Designing a minibinder against a Micrococcaceae polynucleotide kinase

The target is polynucleotide kinase from Micrococcaceae, an enzyme family known for adding phosphate to the ends of nucleic acid strands; the chain used here may be one domain of it. Structures and outcomes alike are computed, not measured, so every statement about binding is a prediction.

Target sequence: MQERDAGLPAVYLVDIDGTVALFNGRNPYYESRVSSDLLNEPVAEVLKSLLATGEKLIFITGRTDASALDTAQWLARHGLENLAIHHRAGGDGRQDAVVKRELFEQHIRGQFRVKAVFDDRQQVVDMWRELGLTVFQVAPGNF

The site on the target mixes greasy and charged surface. Helices supply L69, A72, Q73, A76 and R77, strands supply K56 and I85, and loops supply G7, P9, G79, L80, E81, N82, L83, A84, Q111 and F112. The binder is a 75-residue minibinder that meets this surface with two helices, called helix 1 and helix 2 below. Each mutant is compared with the current lead, which at first is the starting design.

Starting binder sequence: QKKKAKKEQRKIYERQAKNYITLIKLARNELRSLLEKREKDGSSEEIDEQIKEQRAGLKPLINFLRDSLKALKEQ

Computed backbone of the complex, before any changes:
């Protein structure tokens, strides 16, 4: 697997909610703007260190594409330069692991060499590990 | 080979630049829409804060685009 990918550009995959962004205790039913999310500082510091050494990030999120601009701006304000942000399609109610596996197959497999993944949700972490990827699980994620 | 790797790296920076161009266009359209709404409906703390926030969100996108373009020139 790694030898087959040796010529591909290297990337880290990064989840957003619960990984780099922490919910700020606001009522999610009335808040569609992600601008109030708190930065998970320890995770962001590691990611910025990777960027400083020339590594590249791709975000894969269970957020729908309805928040795509706000999410991109939030990441940019926090210095989290990236090659792409891949979102769940609007109306797609499937489990995160299913959605993110599909996004991986569509946009990542065969196009990038994945060095590692940052994620928190156990269901998704298990899926990444089934694909043979190293995962930095940044928090307990029983959901 | 070095030539294939350099070509792939260039494609990555081109994709990144294209993505930030798209995001900047969307952000400018949103800002325009907010300004038009304020002109029609008058100022409020809510619309003024939205405009301020949208202006602030545009700058880092422009900075990342500039970085991507600089990387392409140095190829």
């Amino acid at each position: 697997m790694q030898e087959r990918d040796a010529g591909l550009p290297a990337v880290y995959l990064v989840d957003i909610d619960g990984t780099v962004a922490l919910f700020n205790g606001r009522n999610p039913y009335y808040e569609s703007r992600v601008s109030s999310d708190l930065l998970n500082e320890p995770v962001a510091e590691v990611l910025k260190s990777l960027l400083a050494t020339g590594e590249k990030l791709i975000f894969i999120t269970g957020r729908t594409d309805a928040s795509a601009l706000d999410t991109a701006q939030w990441l940019a304000r926090h210095g989290l330069e990236n090659l792409a942000i891949h979102h769940r399609a609007g109306g797609d109610g499937r489990q995160d692991a299913v959605v993110k596996r599909e996004l991986f197959e569509q946009h990542i497999r065969g196009q990038f060499r994945v060095k590692a993944v940052f994620d928190d949700r156990q269901q998704v972490v298990d899926m990444w590990r089934e694909l043979g990827l190293t995962v930095f699980q940044v928090a307990p994620g029983n959901f | 080979q070095k030539k294939k790797a350099k070509k792939e790296q260039r494609k990555i920076y081109e994709r990144q630049a294209k993505n930030y161009i798209t995001l900047i266009k969307l952000a400018r359209n949103e800002l325009r829409s907010l300004l038009e709404k304020r002109e029609k409906d008058g100022s409020s703390e809510e619309i003024d804060e939205q405009i301020k926030e949208q202006r602030a969100g545009l700058k880092p996108l422009i900075n990342f685009l500039r970085d991507s373009l600089k990387a392409l020139k140095e190829q």

1. Q: Binder residues Y20 and L23 both sit on helix 1. Say whether the paired replacements Y20N and L23Y raise predicted binding.
A: They don't; predicted binding is flat, and the current lead stays. Y20 hydrogen-bonds to the backbone of target N82, while N20 has only a faint contact with E81. L23 rests against A72, and Y23 spreads over A68, A72 and I85. Elsewhere, Y13 loses its hydrogen bond to K56 and N19 its bond to the L83 backbone, while Q16 gains one to K56. The gains and losses may cancel, but the pair cannot be untangled.

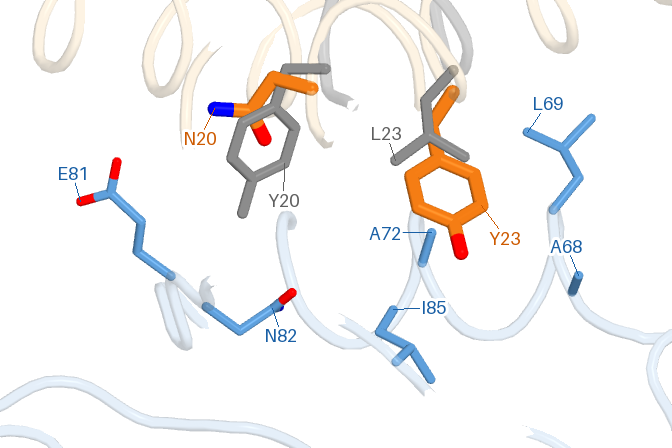
Close-up of Y20N and L23Y, with the old side chains gray, the new ones orange and target residues A68, L69, A72, E81, N82 and I85 blue. Each close-up shows one of several predicted models, with close polar atoms joined by dashes; the description keeps to bonds found in a majority of the models.

2. Q: N19 is also on helix 1. Might the N19A mutant be expected to bind the target more poorly?
A: Yes, poorer binding is expected, and the lead is unchanged. N19 hydrogen-bonds to the backbone of target L83; A19 has no steady contact with the target. The likely reason is that alanine has no polar group to replace that bond. New hydrogen bonds from Q16 to the N82 backbone and from Q54 to Q73 do not make up the difference, and Q16 gives up its bond to E81.

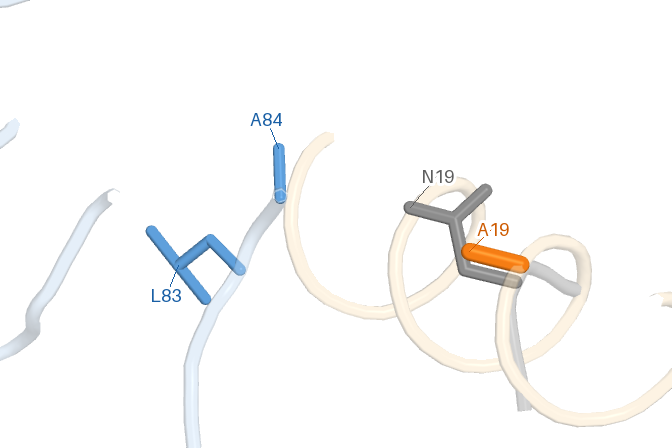
Close-up of N19A, showing target residues L83 and A84.

3. Q: F64 lies on helix 2. Tell me what F64N does to predicted affinity for the target.
A: It lowers it, by a large margin, so the lead stands. F64 lies against A76, G79, L80 and E81 of the target. With N64 the model no longer places the binder reliably, so no new contacts can be read. A plausible reason is that asparagine, small and polar, cannot replace the broad greasy face of phenylalanine.

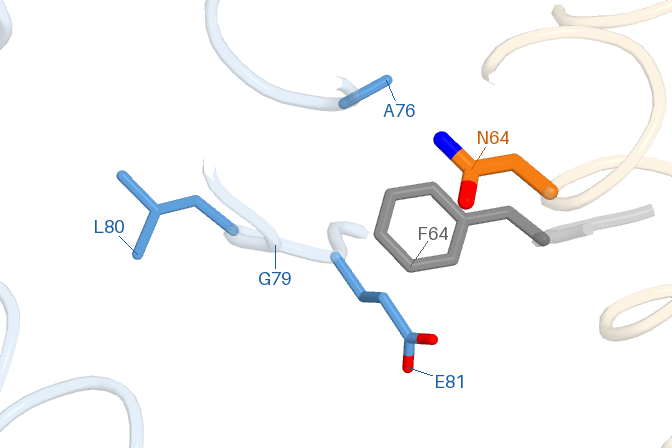
Close-up of F64N, showing target residues A76, G79, L80 and E81.

4. Q: The same position can keep its aromatic ring. Say whether F64Y raises predicted binding.
A: It doesn't; it lowers it greatly, and F64 stays in the lead. The phenylalanine's contacts with A76, G79, L80 and E81 are again replaced by an unreliable placement. Tyrosine differs from phenylalanine by one hydroxyl, so this part of the target may not accept the added polar group, though the contacts cannot confirm that.

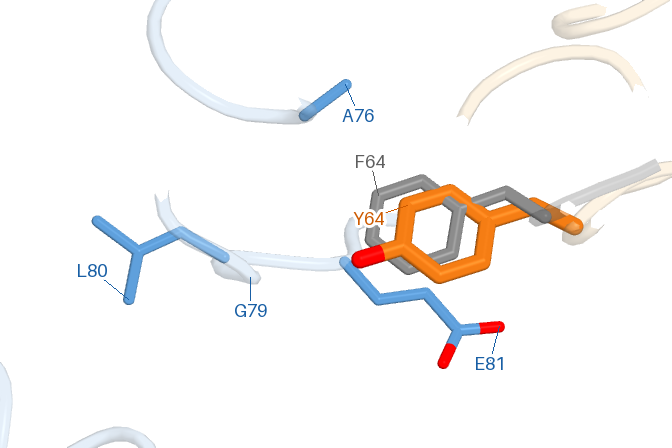
Close-up of F64Y, showing target residues A76, G79, L80 and E81.

5. Q: Q16 and E30 are both on helix 1. Might the mutant with Q16R and E30L be expected to bind the target more poorly?
A: Yes, much poorer binding is expected, and neither replacement is kept. Q16 hydrogen-bonds to target E81 and touches N82 and L83; E30 has only a slight contact with L69. The mutant has no trustworthy placement. The contacts do not explain this, since a positive arginine near the negative E81 might have been expected to help. Nor can the fault be assigned to one of the two.

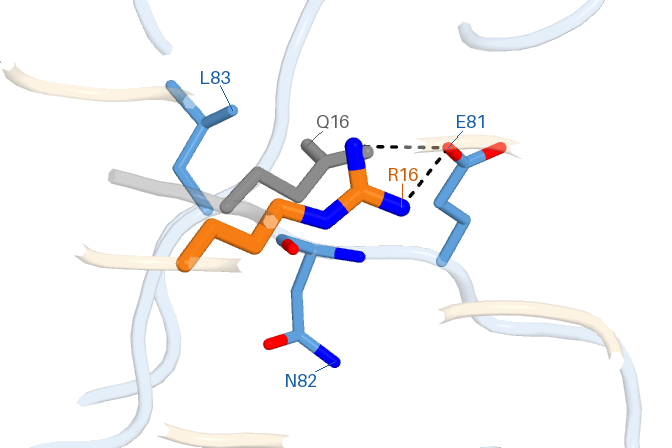
Close-up of Q16R, showing target residues E81, N82 and L83.

6. Q: L61 is on helix 2. Tell me what L61V does to predicted affinity for the target.
A: It lowers it severely, so leucine remains in the lead. L61 sits against target A76, and with V61 the modelled placement becomes unreliable. Valine is just as greasy but shorter, so lost reach is a possible cause. Still, the drop is larger than one lost contact would suggest.

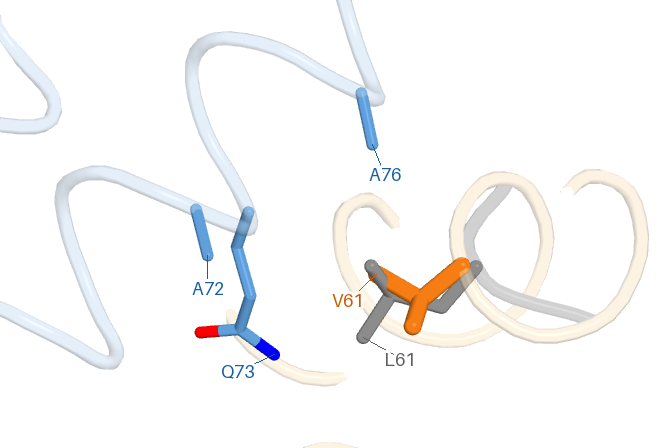
Close-up of L61V, showing target residues A72, Q73 and A76.

7. Q: Position 16 again, this time by itself. Say whether Q16E raises predicted binding.
A: It doesn't; it lowers it, and the lead keeps Q16. The glutamine's hydrogen bond to target E81 gives way to two negative charges close together, which probably repel. E16 still touches L83 but no longer N82. Y13 also loses its hydrogen bond to K56, while Q54 gains one to Q73.

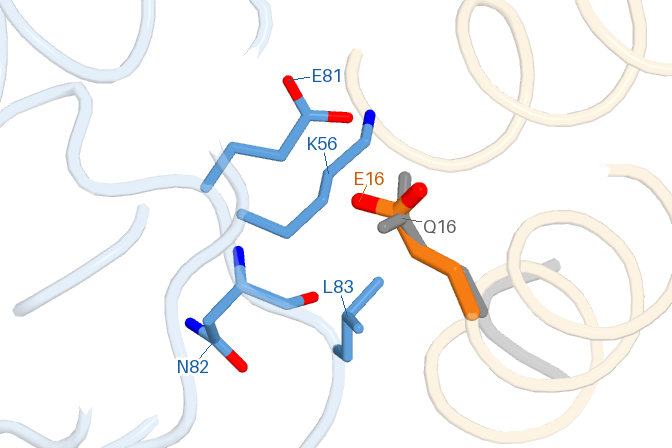
Close-up of Q16E, showing target residues K56, E81, N82 and L83.

8. Q: A27 is on helix 1. Might the A27V mutant be expected to bind the target more poorly?
A: Yes, poorer binding is expected, and A27 stays. The alanine only grazes target L69 and Q73, whereas V27 presses against both, and Q54 gains a hydrogen bond to Q73. On contacts alone this looks like an improvement, so they do not explain the loss.

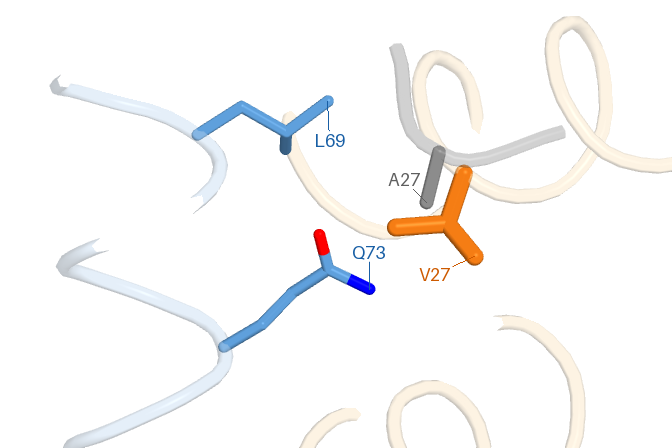
Close-up of A27V, showing target residues L69 and Q73.

9. Q: D67 is on helix 2. Tell me what D67K does to predicted affinity for the target.
A: It raises it, and this mutant becomes the current lead. D67 places a negative charge close to the negative E81 of the target. K67 forms a salt bridge with E81 and lies against it. Swapping repulsion for attraction is the likely reason.

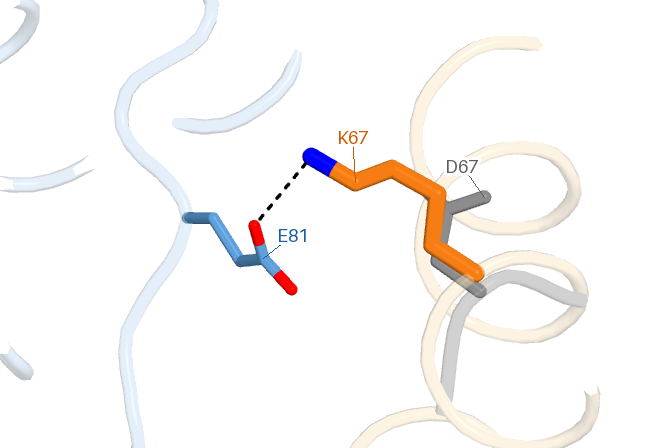
Close-up of D67K, showing target residue E81.

10. Q: Q54 is on helix 2, and the lead now carries K67. Say whether Q54F raises predicted binding.
A: It doesn't; predicted binding is flat, and the lead keeps Q54. The glutamine hydrogen-bonds to target Q73, while F54 makes greasy contact with L69 and Q73. P60 loses its contact with R77. The new nonpolar contact may simply offset what is given up.

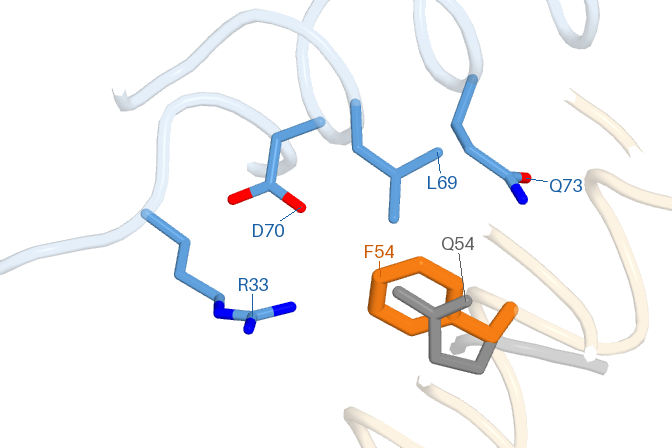
Close-up of Q54F, showing target residues R33, L69, D70 and Q73.

11. Q: E49 is on helix 2. Might the E49K mutant be expected to bind the target more poorly?
A: No; predicted binding should be similar, and the lead does not change. Neither E49 nor K49 has a steady contact with the target. Even a full reversal of charge seems to matter little here, presumably because the side chain does not engage the surface.

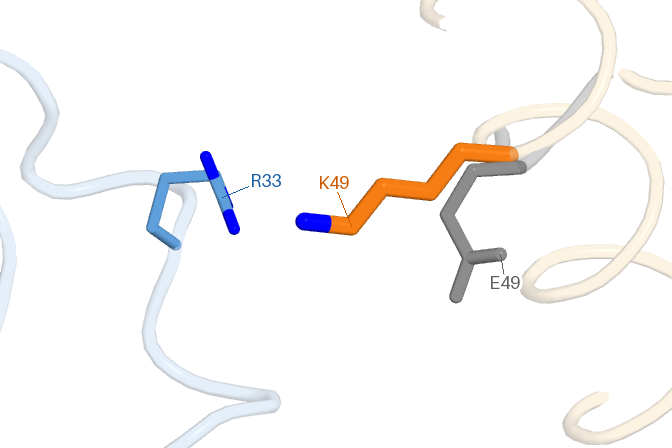
Close-up of E49K, showing target residue R33.

12. Q: E53 and K67 are both on helix 2. Tell me what E53P together with K67R does to predicted affinity for the target.
A: It leaves it about unchanged, so the lead keeps E53 and K67. E53 forms a salt bridge with target R33; P53 touches S35 instead. R67 preserves the salt bridge and contact with E81, as its positive charge would suggest. Q16 loses its hydrogen bond to E81. Because the replacements came together, the effect of each remains unknown.

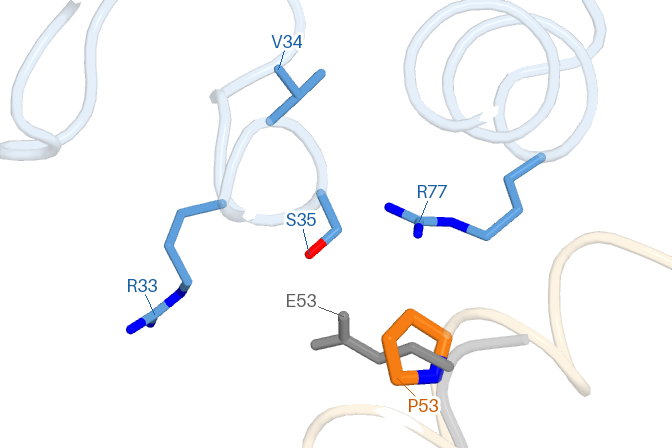
Close-up of E53P, showing target residues R33, V34, S35 and R77.

13. Q: P60 and R66 are on helix 2. Say whether P60G with R66K raises predicted binding.
A: It doesn't; it lowers it, and the lead stays as it was. P60 rests on target A76 and R77, but G60, with no side chain to offer, only brushes A76. Position 66 has no steady target contact before or after. Q16 loses its hydrogen bond to E81 and N19 its bond to the L83 backbone, while A56 gains contact with R77. The lost proline surface is a likely contributor, though the pair does not isolate it.

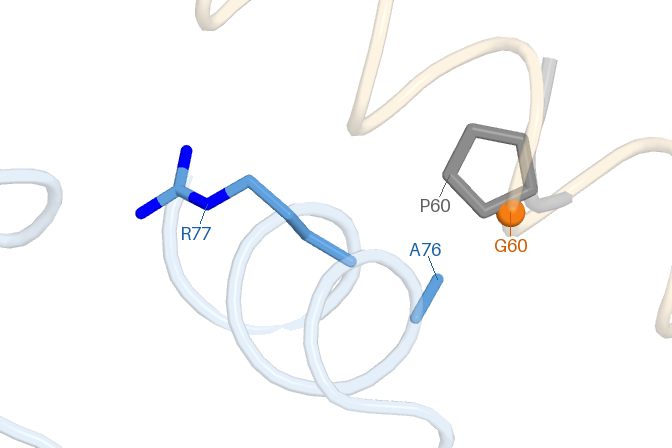
Close-up of P60G, showing target residues A76 and R77.

14. Q: Positions 49 and 54 return together. Might the mutant with E49M and Q54W be expected to bind the target more poorly?
A: No; predicted binding should be similar, and neither replacement is carried forward. M49, like E49, has no steady target contact. Q54 gives up its hydrogen bond to Q73, and W54 covers L69, D70 and Q73. E53 gains contact with R77 and a hydrogen bond from its own backbone to Q73, and A56 also reaches R77. Against that, Q16 loses its bond to E81 and P60 its contact with R77, so gains and losses may balance.

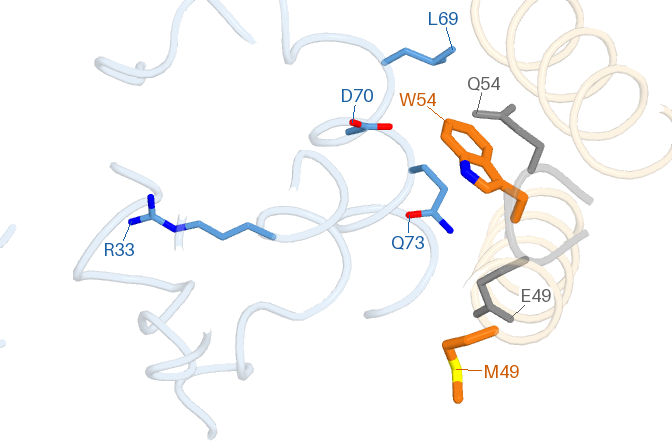
Close-up of E49M and Q54W, showing target residues R33, L69, D70 and Q73.

15. Q: Position 27 on helix 1 comes up again. Tell me what A27S does to predicted affinity for the target.
A: It raises it, and this mutant becomes the current lead, with K67 still in place. A27 makes only slight contact with target L69 and Q73, while S27 hydrogen-bonds to Q73. A small side chain with a polar group seems to suit this spot.

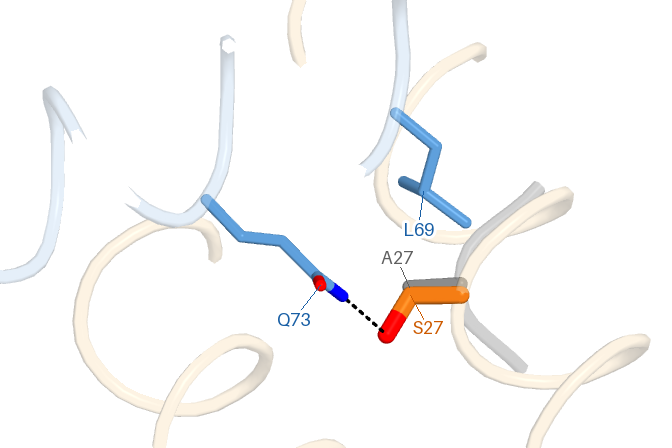
Close-up of A27S, showing target residues L69 and Q73.

16. Q: N19 is on helix 1 and G57 on helix 2. Say whether N19Y with G57A raises predicted binding.
A: It does, and the mutant becomes the current lead. N19 hydrogen-bonds to the backbone of target L83. Y19 bonds to N82 instead and lies across N82, L83 and A84. G57 hardly meets Q73, while A57 sits firmly against it. Both replacements add contact, which may be why the pair helps, but their shares cannot be separated.

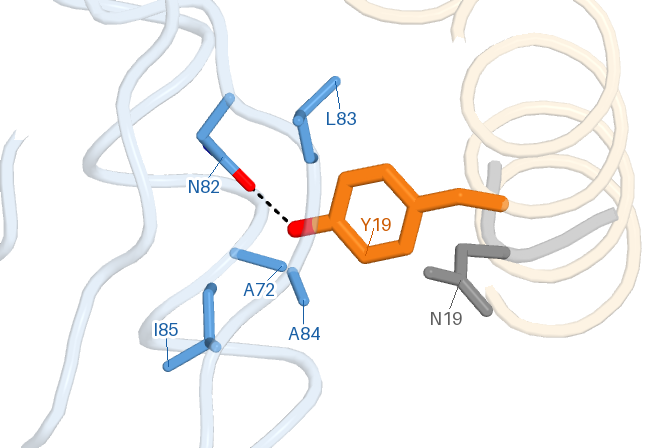
Close-up of N19Y, showing target residues A72, N82, L83, A84 and I85.

This last mutant is the best design overall. It carries D67K, A27S, N19Y and G57A, and its predicted binding is far better than that of the starting design.

Final binder sequence: QKKKAKKEQRKIYERQAKYYITLIKLSRNELRSLLEKREKDGSSEEIDEQIKEQRAALKPLINFLRKSLKALKEQ

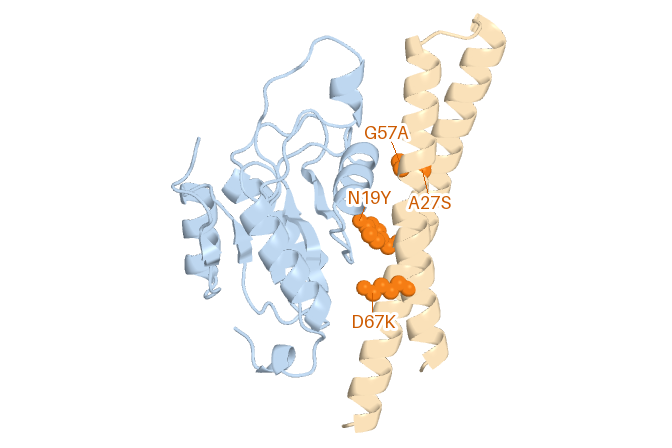
The whole final complex, with the target pale blue, the binder pale orange and the side chains that differ from the start shown as orange spheres.

Q: What does this target want from a binder?
A: The predictions favor a greasy core on helix 2. Position 64 wants phenylalanine against A76, G79, L80 and E81, since both asparagine and tyrosine are heavily penalized. Position 61 wants leucine rather than valine. Proline at 60 looks useful beside A76 and R77, though glycine was tried there only alongside another replacement.

Around the target's E81, charge matters. Position 67 favors a positive side chain: lysine improves on aspartate, and arginine keeps the salt bridge in a pair that comes out level. Position 16 favors neutral glutamine over glutamate; arginine did badly there, but only together with E30L.

On helix 1, position 19 should engage the N82 to A84 stretch. Alanine is worse than asparagine, and tyrosine looks promising, with the credit shared with G57A. Position 27 favors small, polar serine near Q73, not bulkier valine. Positions 49 and 54 appear tolerant, so changes there are expected to gain little. Above all, avoid negative charge facing E81 and any disturbance of F64 or L61.